# Mutating a minibinder against a tetratricopeptide repeat protein

The target is a tetratricopeptide repeat protein, or possibly one domain of it: MITCSIWAQSANSHFDKALKKAENGNYKGAIADYNKAISLNSKFVEAYQNRGVAKVKTNDLKGALADFNKTIDLDHFNADAYTGRADVNYKLQKYDDTIEDCTSSIGLNPKDYVAYNLRALAYNKTGEKKKSCKDFSKAIDLGSTSAVKNQATFCK

The starting minibinder is: MDEEERKKLKEEFLDQIDEKLDEIDEVELSDEEAKLWKKLINNIRSESDEMRKNLEDFSPSEVEKVLQYAERFLDYLQEEKEEEEKEEQ

Folding the sequences together gives this model.
Amino acid sequence: MITCSIWAQSANSHFDKALKKAENGNYKGAIADYNKAISLNSKFVEAYQNRGVAKVKTNDLKGALADFNKTIDLDHFNADAYTGRADVNYKLQKYDDTIEDCTSSIGLNPKDYVAYNLRALAYNKTGEKKKSCKDFSKAIDLGSTSAVKNQATFCK
Amino acid sequence: MDEEERKKLKEEFLDQIDEKLDEIDEVELSDEEAKLWKKLINNIRSESDEMRKNLEDFSPSEVEKVLQYAERFLDYLQEEKEEEEKEEQ
């Protein structure tokens, strides 16, 4: 009889294979192995999160959104999932939703310069230049090199 | 650690979460700021309520992690308020 421990080990094995494929740029192969990990453990928070990232890389934005939603449902305190959903919302031109998700990520992890840079980009799109440039400055203070370029471009 | 000691530790962490939520409530946020943070504050409060109702379902370390989130969030809000006040002067 198969035990929960055996299923958990099998799910982790598929997850580890997916991670290696994603590291090598094989995002479609990674998604297939994340699917297997999730089929063996339907509450595998990291598998949903990383499948969402891989779906962004393959331009499946609706699929990525669903995966980040599931990640957040399973773990309300996952800052990276909020940043991931914000990235999808930004690509979908949902800038208010981007701001909300970046704000949640910042509250959970205030040193995440990715979320500050992304919120700054969304504030720029909504015409809130002062808030945008404040967030670029914060991202720069935290070590973001992309925010330096963005501040030079948008905050002159 | 025996079962009674684990229970007492979890209750101590929950009491500290309540204290942090009270401090968060005391931060004077504009209506716009309150909207932005409402979901995160509600998530902390809802998780604290769930853990208190079902204390035996959670380890002390799981309860402590929510306390750490509340602590980091309070620190962030206080820093943002201090920066805002400096910009207004």

All structures and mutation effects described here are computed predictions, not experimental measurements.

1. L36D is predicted to be damaging relative to the starting design, which serves as the template (the best design so far). L36, in the binder's second helix, only grazes the target's I99, T103 and Y123, yet with aspartate there the complex has no reliable pose. A short, charged side chain is probably a poor match for this partly nonpolar surface. The template keeps its leucine.

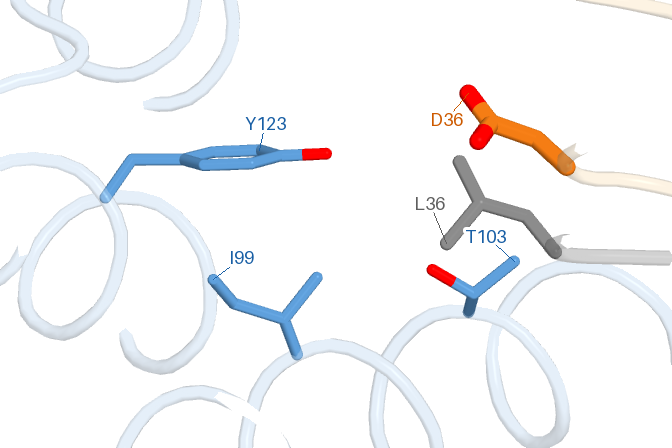
L36D beside target residues I99, T103 and Y123, with the old side chain in gray, the new one in orange and the target's residues in blue. Here and below, any dashes link polar atoms that lie close in one sampled model; the text follows the consensus of the predictions, so the two can differ.

2. Y69E ranks worse than the template. Y69, in the binder's third helix, rests against F77 in a target loop, and the glutamate version cannot be docked with confidence. Replacing an aromatic ring with a carboxylate likely removes useful packing and puts a charge next to a hydrophobic group. The mutation is dropped.

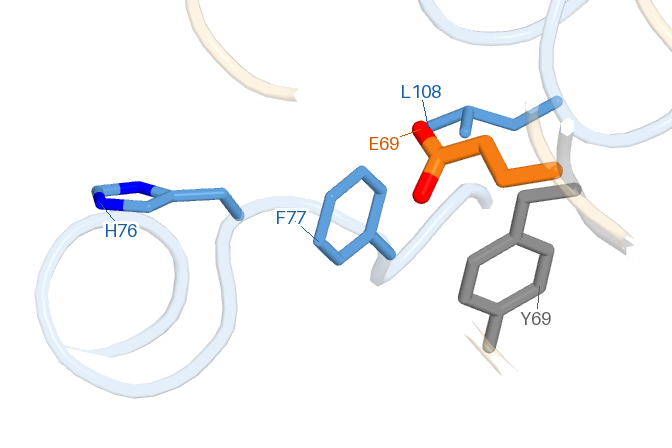
Y69E, laid onto the template's pose, with target residues H76, F77 and L108.

3. E56D is predicted to be tolerated, ranking about level with the template. The position lies in a binder loop, where neither acid makes lasting contact with the target. Elsewhere, binder N43 picks up a hydrogen bond to target Y82, but this brings no overall gain, and E56 stays.

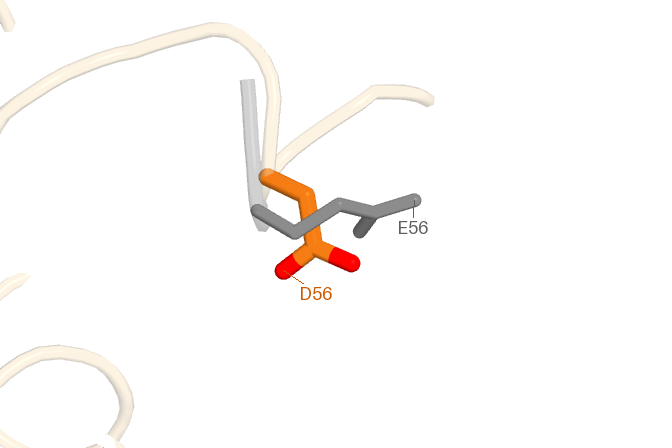
E56D, with no target residue near enough to be drawn.

4. F73T ranks far better. In the third helix, the phenylalanine lies against target G107, which the smaller threonine only brushes. Other contacts shift around it: binder L36 now packs against target I99 and E100, and binder N43 against target F77, while the binder's V66 and Y76 lose their packing with F77 and P110, respectively. Glycine has no side chain, so the target's backbone is exposed here, and a bulky ring may have kept the helices from settling against it. This candidate becomes the template.

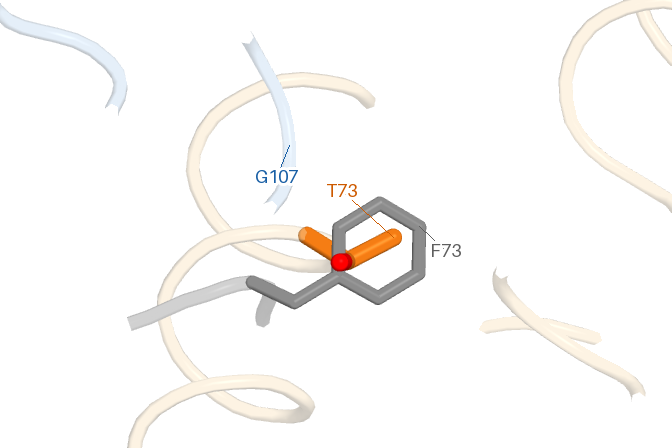
F73T opposite target G107.

5. K65Y is predicted to be severely damaging. K65, in the third helix, has no persistent contact with the target, but the tyrosine candidate loses any dependable binding pose. There is no lost lysine contact to explain this, and the mutation is discarded.

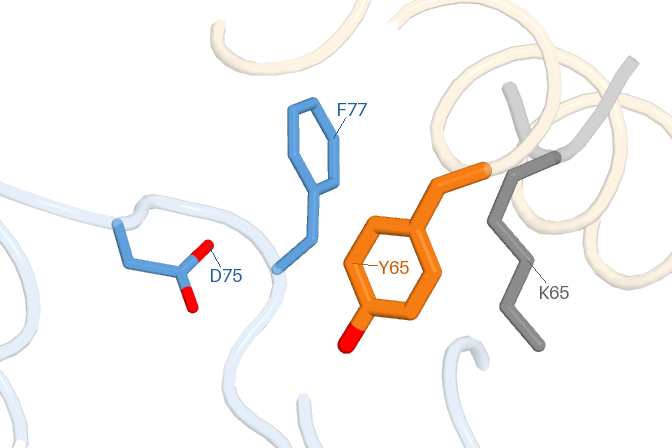
K65Y with target residues D75 and F77.

6. K35E ranks worse. The lysine, in the second helix, just reaches target E100, whereas the glutamate makes no regular contact. Binder K39 forms a salt bridge with E100 instead, without making up the difference. Reversing the charge near an acidic target residue is a plausible cause, so the template retains K35.

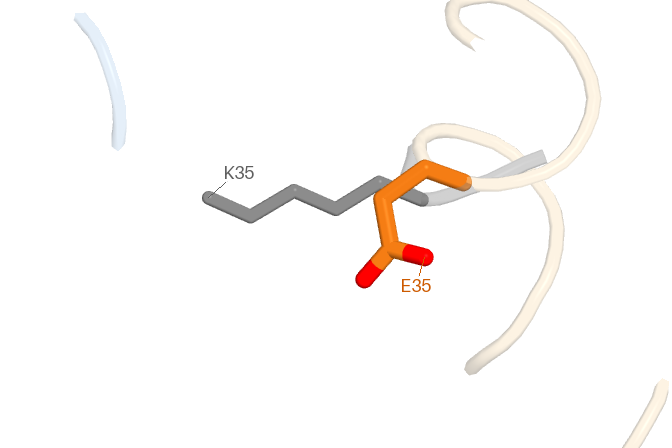
K35E, with no target residue within drawing range.

7. Y69F ranks far worse. In the current template, binder Y69 packs against both F77 and L108 of the target, and with phenylalanine the placement of the binder becomes uncertain. Only a hydroxyl has been removed, and it has no evident hydrogen-bond partner on the target, so the contacts do not account for so large a drop. Y69 is kept.

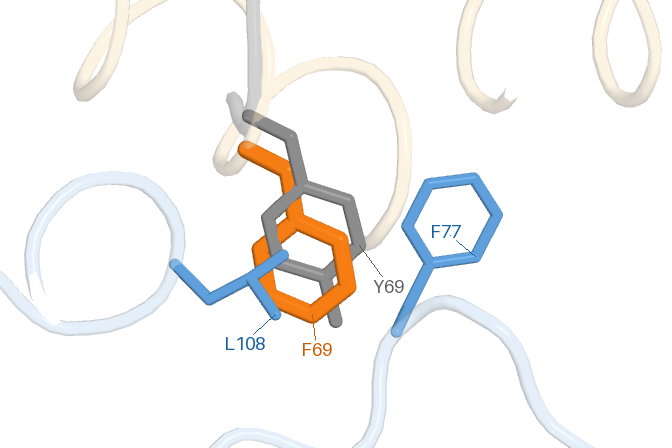
Y69F next to target residues F77 and L108.

8. W37Y is predicted to be strongly damaging. The tryptophan extends from the second helix to cover target T103 and G107, and the tyrosine candidate finds no convincing pose. A broad, flat indole suits the shallow surface that small residues leave on a helix, and a single ring may cover too little of it. The template is unchanged.

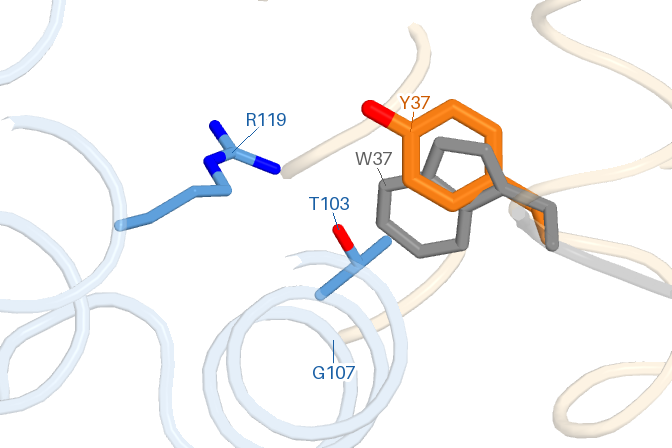
W37Y with target residues T103, G107 and R119.

9. W37M+Y69D ranks far worse, and the complex cannot be modelled with confidence. A flexible methionine replaces the indole over target T103 and G107, while an acid replaces the ring against target F77 and L108. Either could be responsible, since both positions have already proved sensitive to single mutations. Neither is carried forward.

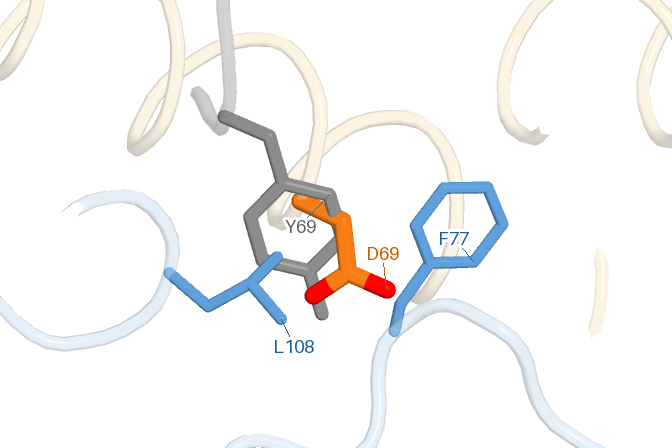
The Y69D mutation of the pair, with target residues F77 and L108.

10. I44Y is predicted to be advantageous. Isoleucine and tyrosine both reach from the second helix to pack against target F77, but tyrosine offers it an aromatic partner. Binder V66 also regains its contact with F77, and binder T73 now hydrogen-bonds to the backbone of target G107, including a link from its own main chain. The larger ring may help seat both helices more snugly. The new template carries F73T+I44Y.

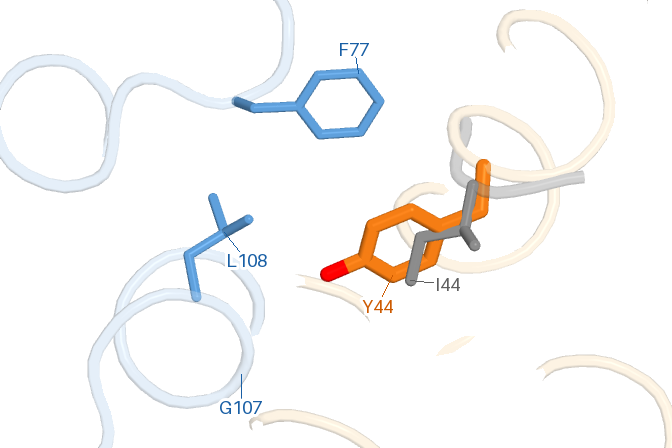
I44Y among target residues F77, G107 and L108.

11. R72L is predicted to be tolerated, with essentially no change in rank. The arginine, in the third helix, packs against target P110 and hydrogen-bonds to the backbone of target L108. Leucine preserves the packing but gives up the bond. This suggests that neither the charge nor that bond is essential, or that a nonpolar contact with proline compensates. With nothing gained, the template keeps R72.

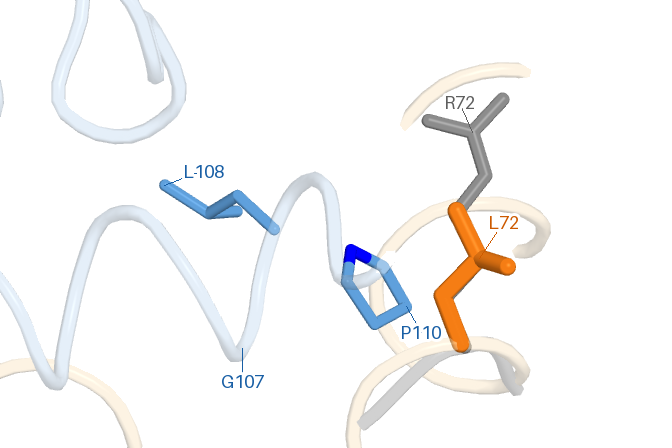
R72L near target residues G107, L108 and P110.

12. L40M+Y76H ranks far worse. At position 40 in the second helix, methionine meets the same target residues as leucine: S104, G107 and L108. At position 76 in the third helix, histidine keeps the tyrosine's contacts with target I106 and P110 but no longer reaches Y116. Binder N43 also comes away from target F77, and the salt bridge from binder E80 to target K134 disappears. The smaller, more polar ring may loosen this end of the interface, though methionine could share the blame. Both mutations are rejected.

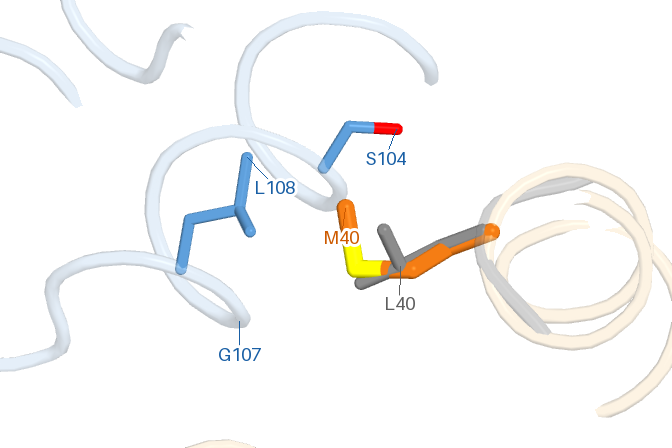
The L40M mutation of the pair, with target residues S104, G107 and L108.

13. N43G+Y76F is predicted to be highly damaging, and no trustworthy pose emerges. In the template, binder N43 packs against the target's H76 and F77 and hydrogen-bonds to its Y82. Glycine removes that side chain and tends to destabilize a helix, in this case the second. Phenylalanine keeps the ring that meets target I106, P110 and Y116, but lacks the hydroxyl. The two effects cannot be separated, and the template stands.

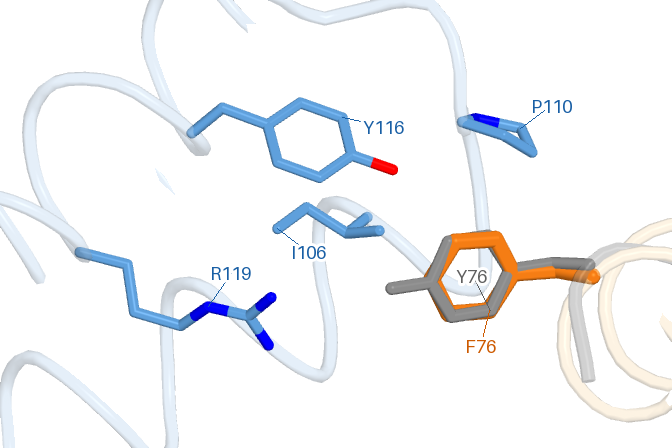
The Y76F mutation of the pair, with target residues I106, P110, Y116 and R119.

14. L40Y+Y76L ranks far worse, also without a well-defined pose. Tyrosine may be too large for the space that binder L40 occupies against target S104, G107 and L108. Leucine, meanwhile, has less reach than binder Y76 across target I106, P110 and Y116. Every pair that alters Y76 has fared poorly, but each includes a second mutation that could be at fault. Both original residues stay.

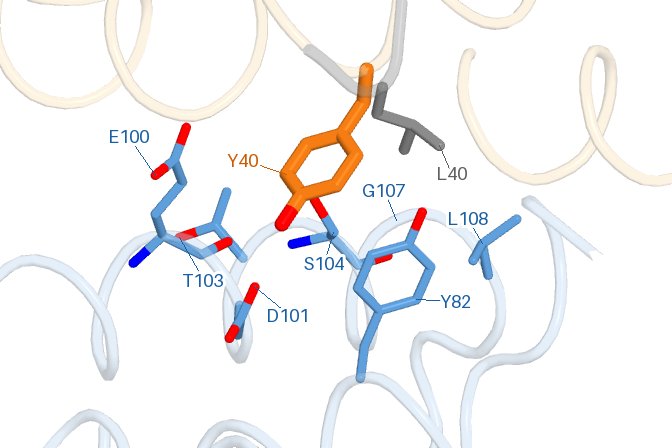
The L40Y mutation of the pair, laid onto the template's pose, with target residues including Y82, S104, G107 and L108.

15. Y69F, now on the template containing I44Y, is predicted to be tolerated and ranks about the same. Phenylalanine packs against target F77 and L108 just as tyrosine does, so the ring appears sufficient here. The only sequence difference from candidate 7 is Y44, which may steady the F77 patch enough to absorb the change. A mutation's predicted effect can evidently depend on its background. The template retains Y69.

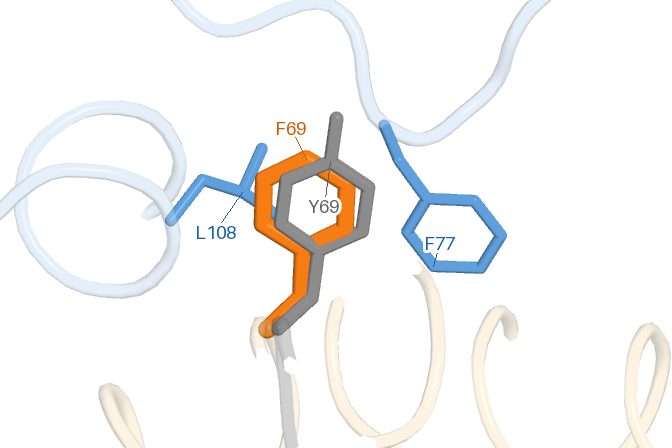
Y69F in the I44Y background, with target residues F77 and L108.

16. E32D+R72N ranks better. Binder E32, in the second helix, forms a salt bridge with target K131 but also sits close to the like charge of target E128. The shorter aspartate withdraws from both. At position 72, asparagine preserves the hydrogen bond to the backbone of target L108 and the packing against P110, using a compact, neutral side chain. Less repulsion or a tidier fit could explain the gain, but neither mutation is tested alone. Both join the template.

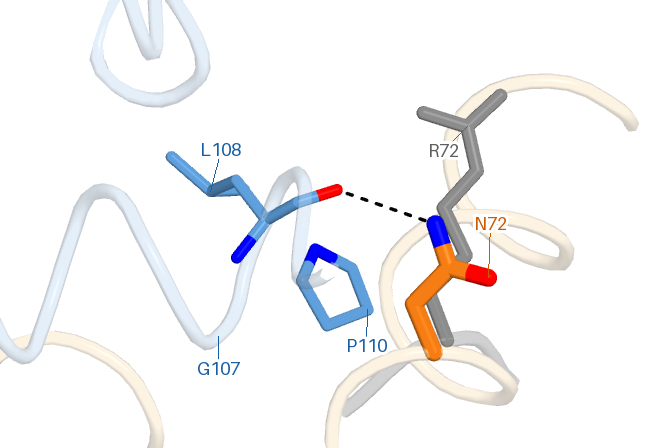
The R72N mutation of the pair, with target residues G107, L108 and P110.

17. K65Y, applied to this newer template, ranks far worse. Unlike in candidate 5, a pose is obtained, but neither lysine nor tyrosine engages the target consistently. The contacts again leave the penalty unexplained. An indirect effect on the binder's third helix is possible, and K65 remains.

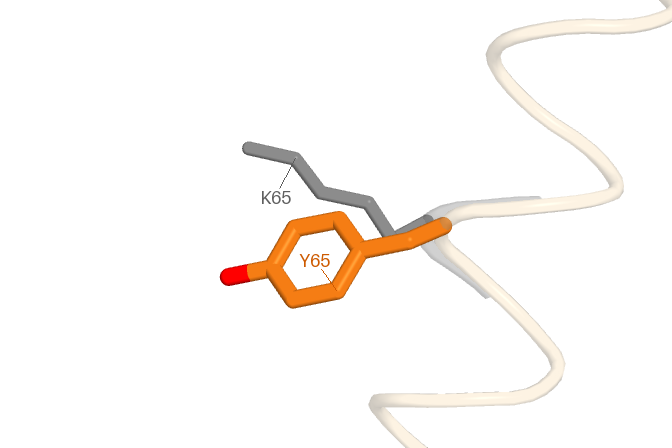
K65Y in the newer template, with no target residue close enough to show.

18. N43S+T73Q is predicted to be severely damaging, leaving the binding pose unresolved. Serine shortens the side chain with which binder N43 meets target H76 and F77. Glutamine lengthens position 73, where threonine fits against target G107 and hydrogen-bonds to its backbone. Crowding at G107 would agree with the earlier benefit of removing phenylalanine, although the serine may also contribute. Neither mutation is adopted.

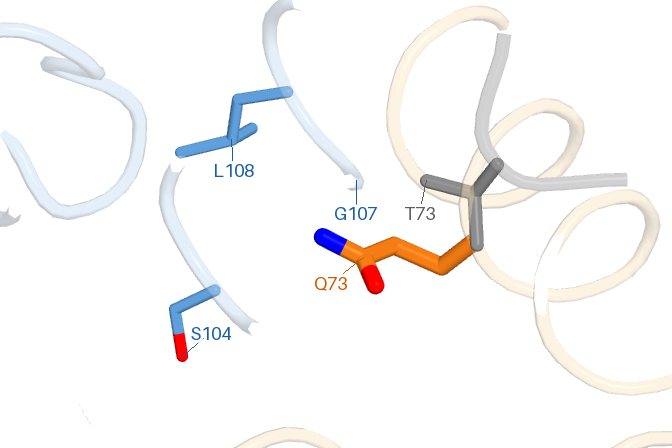
The T73Q mutation of the pair, with target residues S104, G107 and L108.

The best design overall is candidate 16, carrying E32D+I44Y+R72N+F73T. It ranks far better than the starting design, and its interface is predicted with confidence. Its sequence is: MDEEERKKLKEEFLDQIDEKLDEIDEVELSDDEAKLWKKLINNYRSESDEMRKNLEDFSPSEVEKVLQYAENTLDYLQEEKEEEEKEEQ

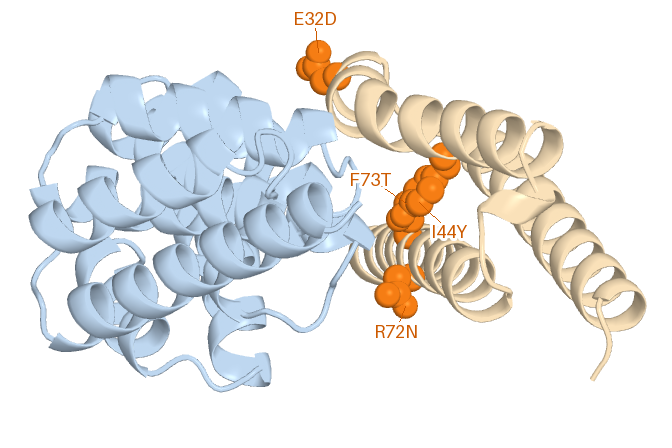
The final complex, with the target in pale blue, the binder in pale orange and the side chains that differ from the start as orange spheres.

The predictions favor a binder whose second and third helices fit closely around the target's G107. Opposite that glycine, position 73 does best with a small threonine that can hydrogen-bond to the backbone, and bulk is best avoided. Position 37 favors a broad tryptophan over target T103 and G107. Beside it, L40 covers target G107 and L108, and L36 packs against I99 and E100, where aspartate is disfavored.

The other main anchor is the target's F77, surrounded by binder N43, Y44, E47 and Y69. The predictions favor aromatic rings at 44 and 69. Tyrosine is the safer choice at 69, since phenylalanine is tolerated only with Y44 present and acids fare poorly.

Further along the third helix, N72 touches target P110 and hydrogen-bonds to the L108 backbone, though this position accepts some variety. Binder Y76 packs against target I106 and Y116 and hydrogen-bonds to R119, while binder E80 pairs with target K134. Keeping L40, N43 and Y76 looks prudent, although their replacements are tested only in pairs. At the margins, the predictions favor D32 in combination with N72, and argue against glutamate at 35, near target E100, and tyrosine at 65.